Q: How can an antibody grip a site that mixes greasy strand residues with helices rich in histidines, glutamates and other polar side chains? The target is a bacterial ABM domain-containing protein.

Target sequence: MNELFIAVGLKAKAGKEDELRRDLSALVEPSRKESGNIRYDLFEDQNEPGRFVLVEEWASIETQTRHHEHGPHIQHFHKNGDRNVEKREFAHILRRVV

Starting antibody Fv: VH: QVQLQESGPGLVKPSETLSLTCTVSGFSISDYKSHWVRQAPGKGLEWLGVIFYMEPTFYNTPFTSRLTISVDTSKNQFSLKLSSVTAADTAVYYCARLKELAFDHWGQGTLVTVSS VL: EIVLTQSPDFQSVTPKEKVTITCRASQSVGNLLHWYQQKPDQSPKLLIKHANQLMSGIPSRFSGSGSGTDFTLTINSLEAEDAATYYCQQSYDLRLTFGQGTKLEIK

Predicted starting complex, target first:
Amino acid sequence: MNELFIAVGLKAKAGKEDELRRDLSALVEPSRKESGNIRYDLFEDQNEPGRFVLVEEWASIETQTRHHEHGPHIQHFHKNGDRNVEKREFAHILRRVV
Amino acid sequence: QVQLQESGPGLVKPSETLSLTCTVSGFSISDYKSHWVRQAPGKGLEWLGVIFYMEPTFYNTPFTSRLTISVDTSKNQFSLKLSSVTAADTAVYYCARLKELAFDHWGQGTLVTVSS
Amino acid sequence: EIVLTQSPDFQSVTPKEKVTITCRASQSVGNLLHWYQQKPDQSPKLLIKHANQLMSGIPSRFSGSGSGTDFTLTINSLEAEDAATYYCQQSYDLRLTFGQGTKLEIK
């Protein structure tokens, strides 16, 4: 079993919360349709608009690597959407405990 | 044309920090995972770690406490810092691009010697 | 950690002969096994990816085979320029590893 779990926290620039939410939301369905995606979920903090958490699960490093190299949705975000990101609050590659 | 080029000091004193930069052209480091690999004189290839844009870095087990890999997408560069070096860290250091899970392009390598 | 063990460590070979180098993985890596050539004072050069996919610009005398744990690099008619050290490398695991290398010399 070579599953890959990723959690990323992103904070929007002040006044760009709606734009970042839109940009991140656009990643979800295309990513879920990729072969090898098990989970691709976007969350927002209930008390702090513009604070997002992305949770990903991929069947393998191969499928996750293909997502980054060949995913037009993720490449579009890197080109355009990250301009609304103030900072990456955290990023983790995780192993399942239970 | 895809090119990677390592730069940085070739001589580092023991206990200090080794610092290298890889300058990339012909592709965006936002599109491919960026790796560091080293080779001690007369020895084999040793993988050090990986960075990709806004994702976590991941380091080979022996280096988790000493290695930092970082990226500057605006300069199309990524960097390596290895702290508390000893003579055992003397090696040629390569930066490399991972594409389809293989290293399809490598820098020319830079020798770093750890010596007083 | 996935250990890759190459055989032989060293081989002295005659031009135009067939050369076979093996790579054994300590656990299955599927087809995520790649071969590199490194000449003295040069960086590695990718020859074959995914066990058997020859890279553009690599002579057709090179071929790869295998899956799982046992892999082979074959040079069907060795040329003098093929004197080099050859490495296998797996990318099945997040922690990448290389074989120890196989050095080929010309007799």
């Amino acid at each position: 079993m070579n599953e890959l779990f990723i959690a990323v926290g992103l904070k929007a620039k002040a006044g760009k919360e709606d734009e970042l939410r839109r940009d991140l939301s656009a990643l979800v369905e295309p990513s879920r349709k990729e072969s090898g995606n098990i989970r691709y979920d976007l969350f927002e903090d209930q008390n702090e608009p513009g604070r997002f958490v992305l949770v990903e699960e991929w069947a393998s490093i191969e499928t996750q690597t293909r997502h980054h190299e060949h995913g037009p949705h993720i490449q579009h975000f890197h080109k355009n959407g990250d301009r609304n990101v103030e900072k990456r609050e955290f990023a983790h590659i995780l192993r399942r405990v239970v | 044309q895809v090119q990677l080029q390592e730069s940085g000091p070739g001589l580092v004193k023991p206990s200090e920090t080794l610092s290298l930069t890889c300058t990339v052209s012909g592709f965006s480091i936002s599109d491919y995972k960026s790796h560091w690999v080293r080779q001690a004189p007369g020895k084999g290839l040793e993988w050090l770690g990986v960075i990709f844009y806004m994702e976590p870095t991941f380091y080979n087990t022996p280096f988790t406490s000493r290695l930092t890999i970082s990226v500057d997408t605006s300069k199309n560069q990524f960097s390596l810092k290895l702290s508390s070096v000893t003579a055992a860290d003397t090696a040629v250091y390569y930066c490399a691009r991972l594409k389809e899970l293989a290293f399809d392009h490598w820098g020319q390598g830079t020798l770093v010697t750890v010596s007083s | 950690e996935i250990v890759l063990t190459q055989s032989p460590d060293f081989q002295s070979v005659t031009p135009k002969e067939k050369v076979t180098i093996t790579c054994r993985a300590s656990q299955s890596v599927g087809n995520l096994l790649h071969w590199y050539q490194q000449k003295p004072d040069q960086s590695p050069k990718l020859l074959i990816k995914h066990a058997n996919q020859l890279m553009s610009g690599i002579p057709s005398r090179f071929s790869g085979s295998g899956s799982g744990t046992d892999f082979t690099l074959t040079i069907n008619s060795l040329e003098a320029e093929d004197a080099a050290t050859y490495y296998c490398q797996q990318s099945y695991d997040l922690r990448l590893t290389f074989g120890q290398g196989t050095k080929l010399e010309i007799k």

A: It has to cover nonpolar surface while giving partners to the polar groups it buries. All structures and effects described here are computed predictions, with no binding measurements behind them. Numbering runs sequentially along each chain, without an antibody scheme. Binder residues are marked heavy or light, and unmarked residues are the target's. Each candidate is compared with the template, the best design so far.

Q: Heavy M54 in CDR-H2 lies against L10 and V85, and its backbone hydrogen-bonds to R88. What does heavy M54F do?

A: Predicted affinity is about the same, so the template stays. The ring keeps L10 and V85 and adds F77 and D82, but the R88 bond is lost. The gain and loss may cancel.

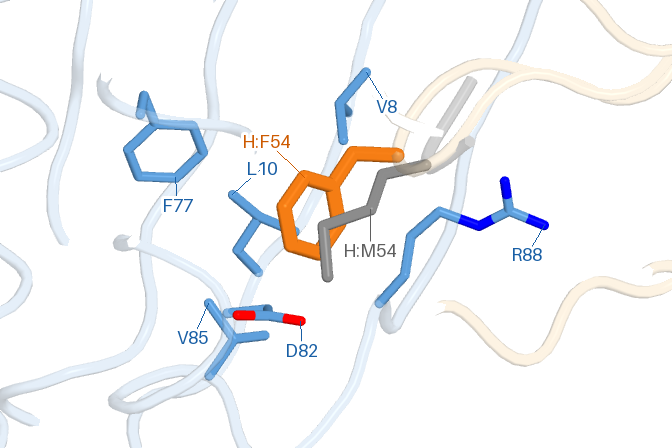
Heavy M54F near target L10, F77, D82, V85 and R88, with the old side chain gray, the new one orange and target residues blue. Only one of the repeated predictions is pictured each time, with dashes for its possible hydrogen bonds; some don't hold up in repeat predictions, and the text doesn't count them.

Q: Heavy L101 in CDR-H3 rests on E62 and T65. What about heavy L101N?

A: This candidate is predicted to bind worse. It has no reliable pose, so new contacts cannot be described. Leucine probably covers the carbon portions of those polar helix residues, a job poorly suited to an amide.

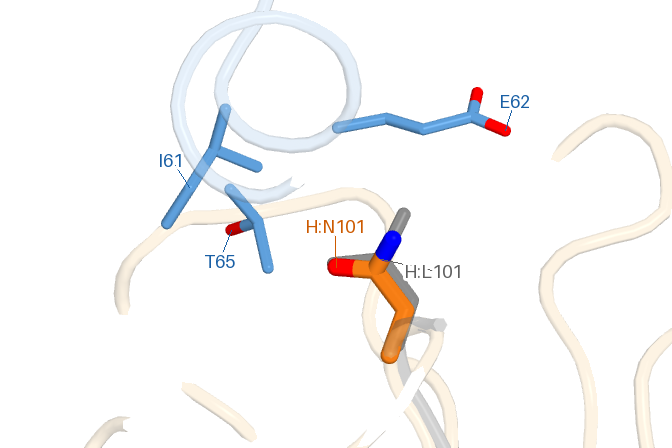
Heavy L101N beside target I61, E62 and T65.

Q: And heavy L101F, replacing that same leucine against E62 and T65?

A: Predicted affinity decreases sharply, and again the binder's placement is uncertain. Hydrophobicity alone seems insufficient. With both an amide and a larger ring disfavored, leucine's size and shape may matter too, and it stays.

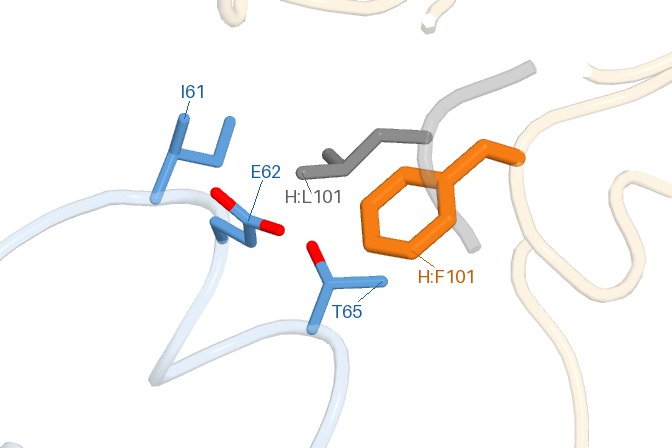
Heavy L101F beside target I61, E62 and T65.

Q: Light Y92 in CDR-L3 leans on N2 and hydrogen-bonds to it through the backbone. How does light Y92D fare?

A: Expected affinity hardly moves, and the tyrosine is retained. Aspartate only grazes N2 and I61, which suggests that the contact with this target loop contributes little.

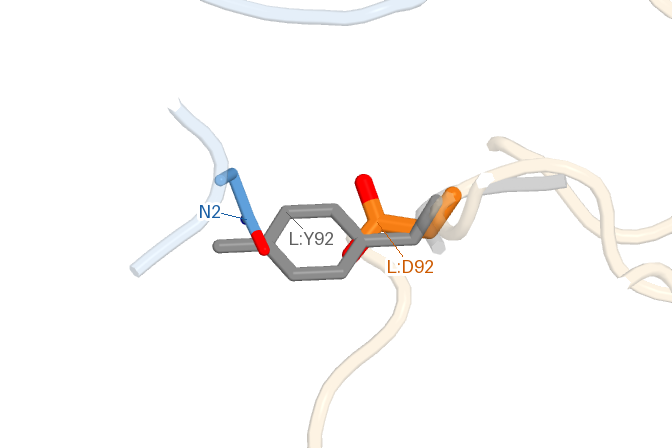
Light Y92D next to target N2.

Q: Heavy S30 in CDR-H1 touches H78 and makes a backbone hydrogen bond to it. What follows from heavy S30N?

A: It is predicted to bind about equally well and is not carried forward. Asparagine preserves those contacts and adds a hydrogen bond to the backbone of H78. That bond may only repay the cost of giving up water.

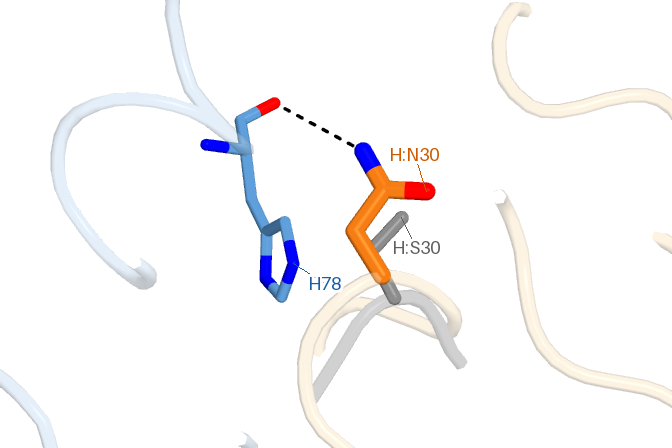
Heavy S30N next to target H78.

Q: Heavy E55 in CDR-H2 hydrogen-bonds to Q64 and H68, bonds to R88 through its backbone, and sits near E56. What happens with heavy E55D?

A: Predicted affinity increases, and this becomes the template. Aspartate keeps those hydrogen bonds but is no longer close to E56. Being one methylene shorter, it likely eases the repulsion between the acids while still reaching its polar partners.

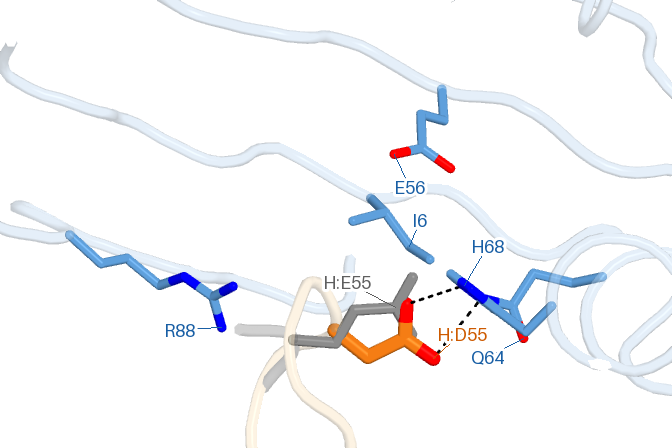
Heavy E55D among target E56, Q64, H68 and R88.

Q: In this template, heavy M54 contacts L10, F77 and H78, with its backbone bonded to R88. What does heavy M54F do here?

A: Modelled affinity is essentially unchanged, so methionine remains. Phenylalanine touches the same side chains plus D82 and V85, but gives up the R88 bond. Broader packing again seems to be offset.

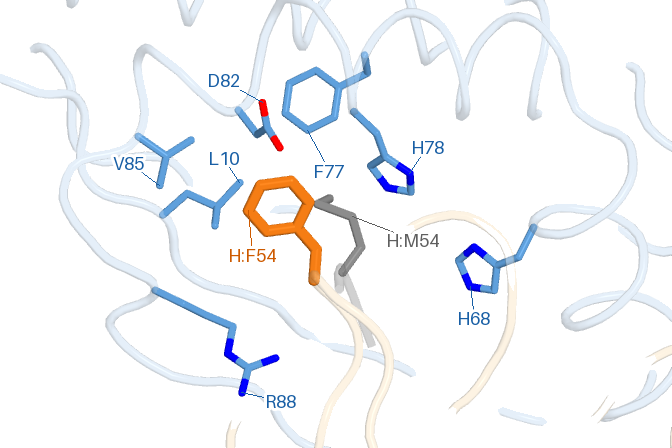
Heavy M54F among target L10, F77, H78, D82, V85 and R88.

Q: Heavy K33 in CDR-H1 hydrogen-bonds to Q64 and T65. What is the effect of heavy K33G?

A: The mutation is expected to reduce affinity and is dropped. Glycine makes no lasting target contact. Heavy F52 also leaves H68 and H78, although new contacts appear, including heavy D31 with H78 and heavy L101 with I61. Lysine's long reach probably anchors this loop to the helix, and glycine may loosen the backbone as well.

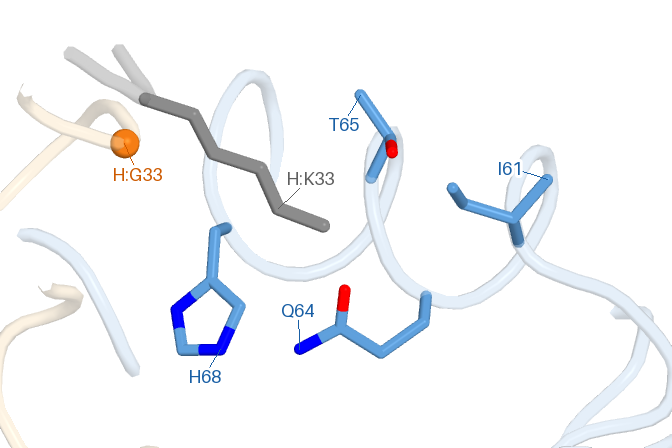
Heavy K33G facing target I61, Q64, T65 and H68.

Q: Its neighbor, heavy Y32, lies against E69. How about heavy Y32R?

A: Predicted affinity decreases, so tyrosine stays. Arginine still lies against E69, and heavy M54 picks up V85, so the contacts do not explain the decline. No salt bridge appears despite the opposite charges.

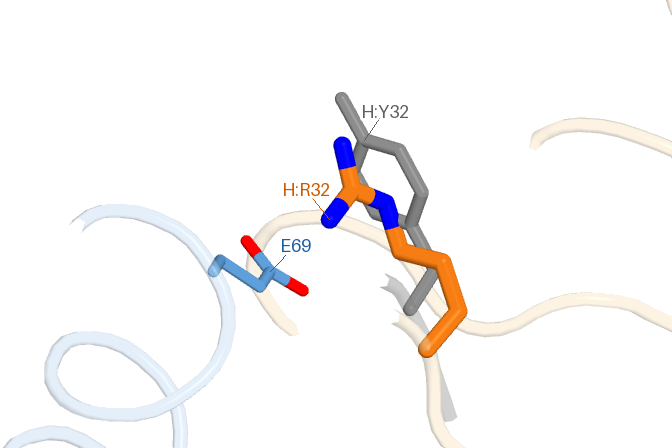
Heavy Y32R against target E69.

Q: Heavy D31 in CDR-H1 forms a salt bridge with K79. What comes of heavy D31H?

A: Computed affinity stays level, and the template is unchanged. Histidine trades the salt bridge for hydrogen bonds to Q75 and the backbone of E69, and it rests against Q75. The two polar arrangements appear to be of similar value.

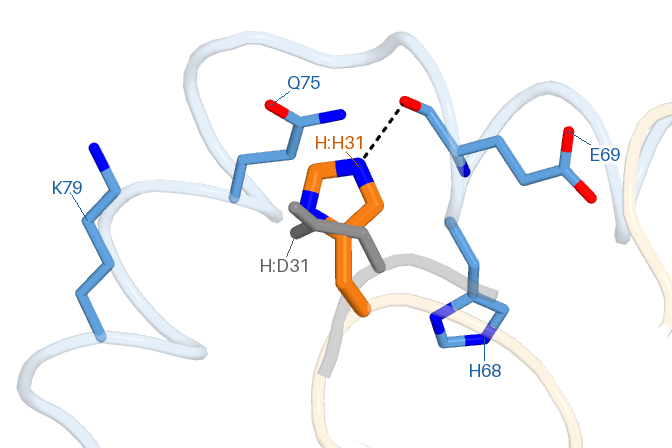
Heavy D31H near target E69, Q75 and K79.

Q: What about heavy M54E, where methionine meets L10, F77 and H78 and its backbone bonds to R88?

A: That candidate is predicted to bind worse and is set aside. Glutamate loses those contacts and ends up near D82. The binder shifts, with heavy F52 moving from H68 and H78 to Q64 and I93. A carboxylate probably suits neither the greasy surroundings nor the nearby acid.

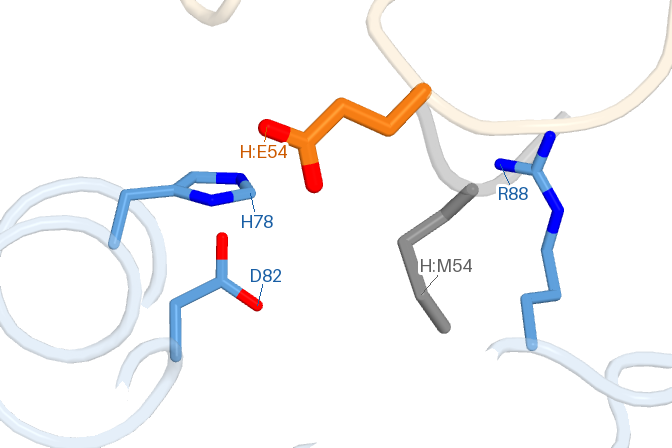
Heavy M54E near target H78, D82 and R88, with the old binder laid onto the new pose.

Q: Heavy P56 in CDR-H2 sits on the strand residues I6, A91, H92 and I93. What does heavy P56L bring?

A: It is expected to enhance affinity and joins heavy E55D in the template. Leucine touches the same residues, but its surroundings rearrange. Heavy F52 exchanges H78 for I93, heavy Y53 hydrogen-bonds to Q64 in place of D82, and the backbone bond of heavy S30 moves from H78 to H68. Leucine may fill the nonpolar surface better, or removing proline's constraint may let the loop settle differently.

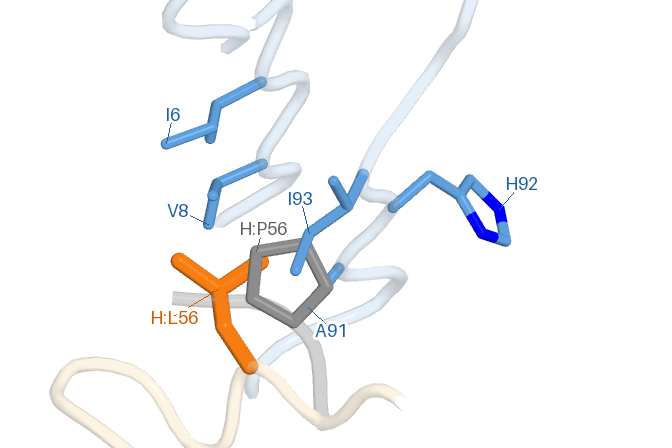
Heavy P56L over target I6, V8, A91, H92 and I93.

Q: Heavy Y53 now bonds to Q64 and nestles among H67, H68, I74 and H78. How does heavy Y53E turn out?

A: Predicted affinity decreases greatly, and tyrosine is kept. Glutamate still bonds to Q64 and touches H68 and H78, but it loses H67 and I74 and puts negative charge near E56. Lost ring packing and repulsion are the likely causes.

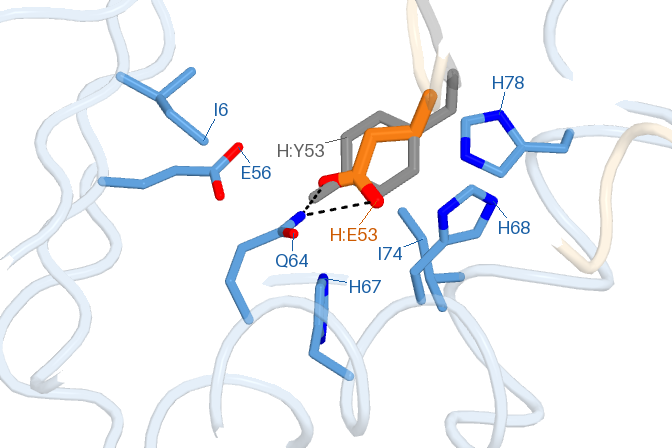
Heavy Y53E among target E56, Q64, H67, H68, I74 and H78.

Q: Heavy L56 covers I6, A91, H92 and I93. What happens with heavy L56S?

A: It is predicted to bind far worse, so leucine remains. Serine merely brushes I6, V8, A91 and I93, while heavy D55 loses a salt bridge with R88 and heavy F52 loses H68. Serine also lacks proline's constraint, so leucine's advantage probably depends on its nonpolar bulk.

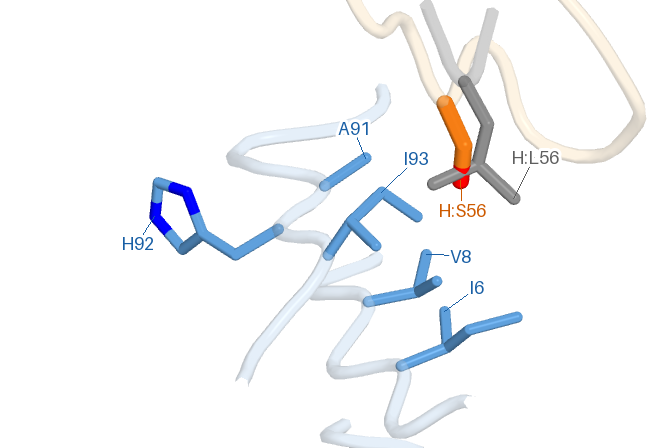
Heavy L56S over target I6, V8, A91, H92 and I93.

Q: Heavy D31 rests against Q75 in the current template. What about heavy D31L?

A: This mutation is expected to reduce affinity and is not adopted. Leucine keeps Q75 and makes a backbone hydrogen bond to H68, while heavy S30 loses its own. Heavy K33 and heavy F52 gain packing, so the contacts offer no clear explanation. Since histidine is tolerated on an earlier template, the position may prefer a polar residue.

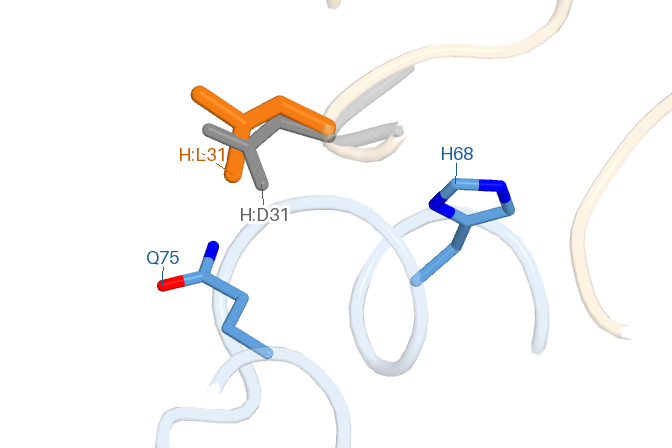
Heavy D31L near target H68 and Q75.

Q: With heavy L56 in place, heavy M54 touches V8 and F77. What does heavy M54F do in this setting?

A: Predicted affinity increases, making this the new template. The ring keeps V8 and F77 and adds L10, L54 and H78, while its backbone gains a hydrogen bond to R88. Heavy Y53 loses H67. On the earlier templates this mutation costs the R88 bond and is neutral, so heavy P56L seems to position the loop where ring packing and that bond can coexist.

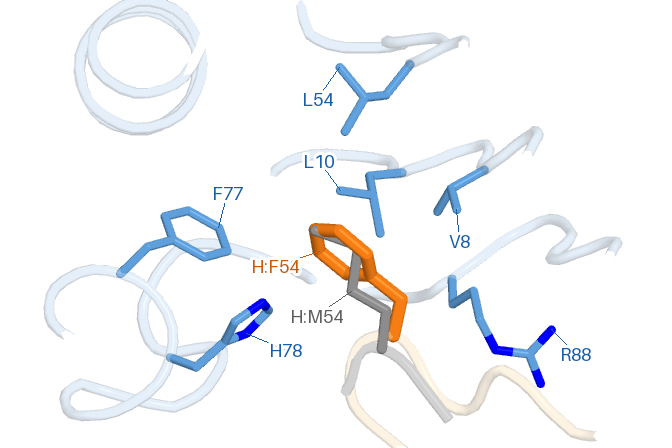
Heavy M54F among target V8, L10, L54, F77, H78 and R88.

Q: Which design is best overall?

A: The one carrying heavy E55D, heavy P56L and heavy M54F, all in CDR-H2. It is predicted to bind far better than the starting antibody, and its interface is modelled with confidence.

Final sequence: VH: QVQLQESGPGLVKPSETLSLTCTVSGFSISDYKSHWVRQAPGKGLEWLGVIFYFDLTFYNTPFTSRLTISVDTSKNQFSLKLSSVTAADTAVYYCARLKELAFDHWGQGTLVTVSS VL: EIVLTQSPDFQSVTPKEKVTITCRASQSVGNLLHWYQQKPDQSPKLLIKHANQLMSGIPSRFSGSGSGTDFTLTINSLEAEDAATYYCQQSYDLRLTFGQGTKLEIK

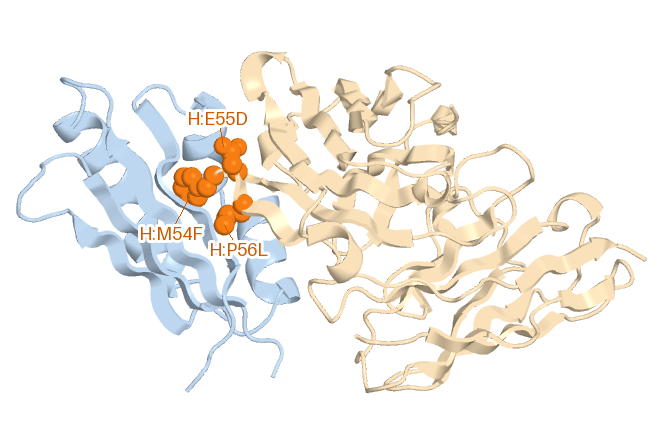
The whole final complex, with the target pale blue, the binder pale orange and the side chains that differ from the start as orange spheres.

Q: So what does this target want from a binder?

A: The predictions favor a CDR-H2 that presses nonpolar side chains onto the strands: leucine at heavy 56 and, once that is present, phenylalanine at heavy 54. Between them, a short acid at heavy 55 pairs with R88 and stays clear of E56.

Along the helices, they favor tyrosine at heavy 53 among the histidines, lysine at heavy 33 for Q64 and T65, tyrosine at heavy 32 against E69, and leucine at heavy 101 on I61, E62 and T65. Heavy 30, heavy 31 and light 92 tolerate the polar replacements tried.

The predictions argue against glutamate at heavy 53 or 54, very small residues at heavy 33 or 56, arginine at heavy 32, leucine at heavy 31, and asparagine or phenylalanine at heavy 101.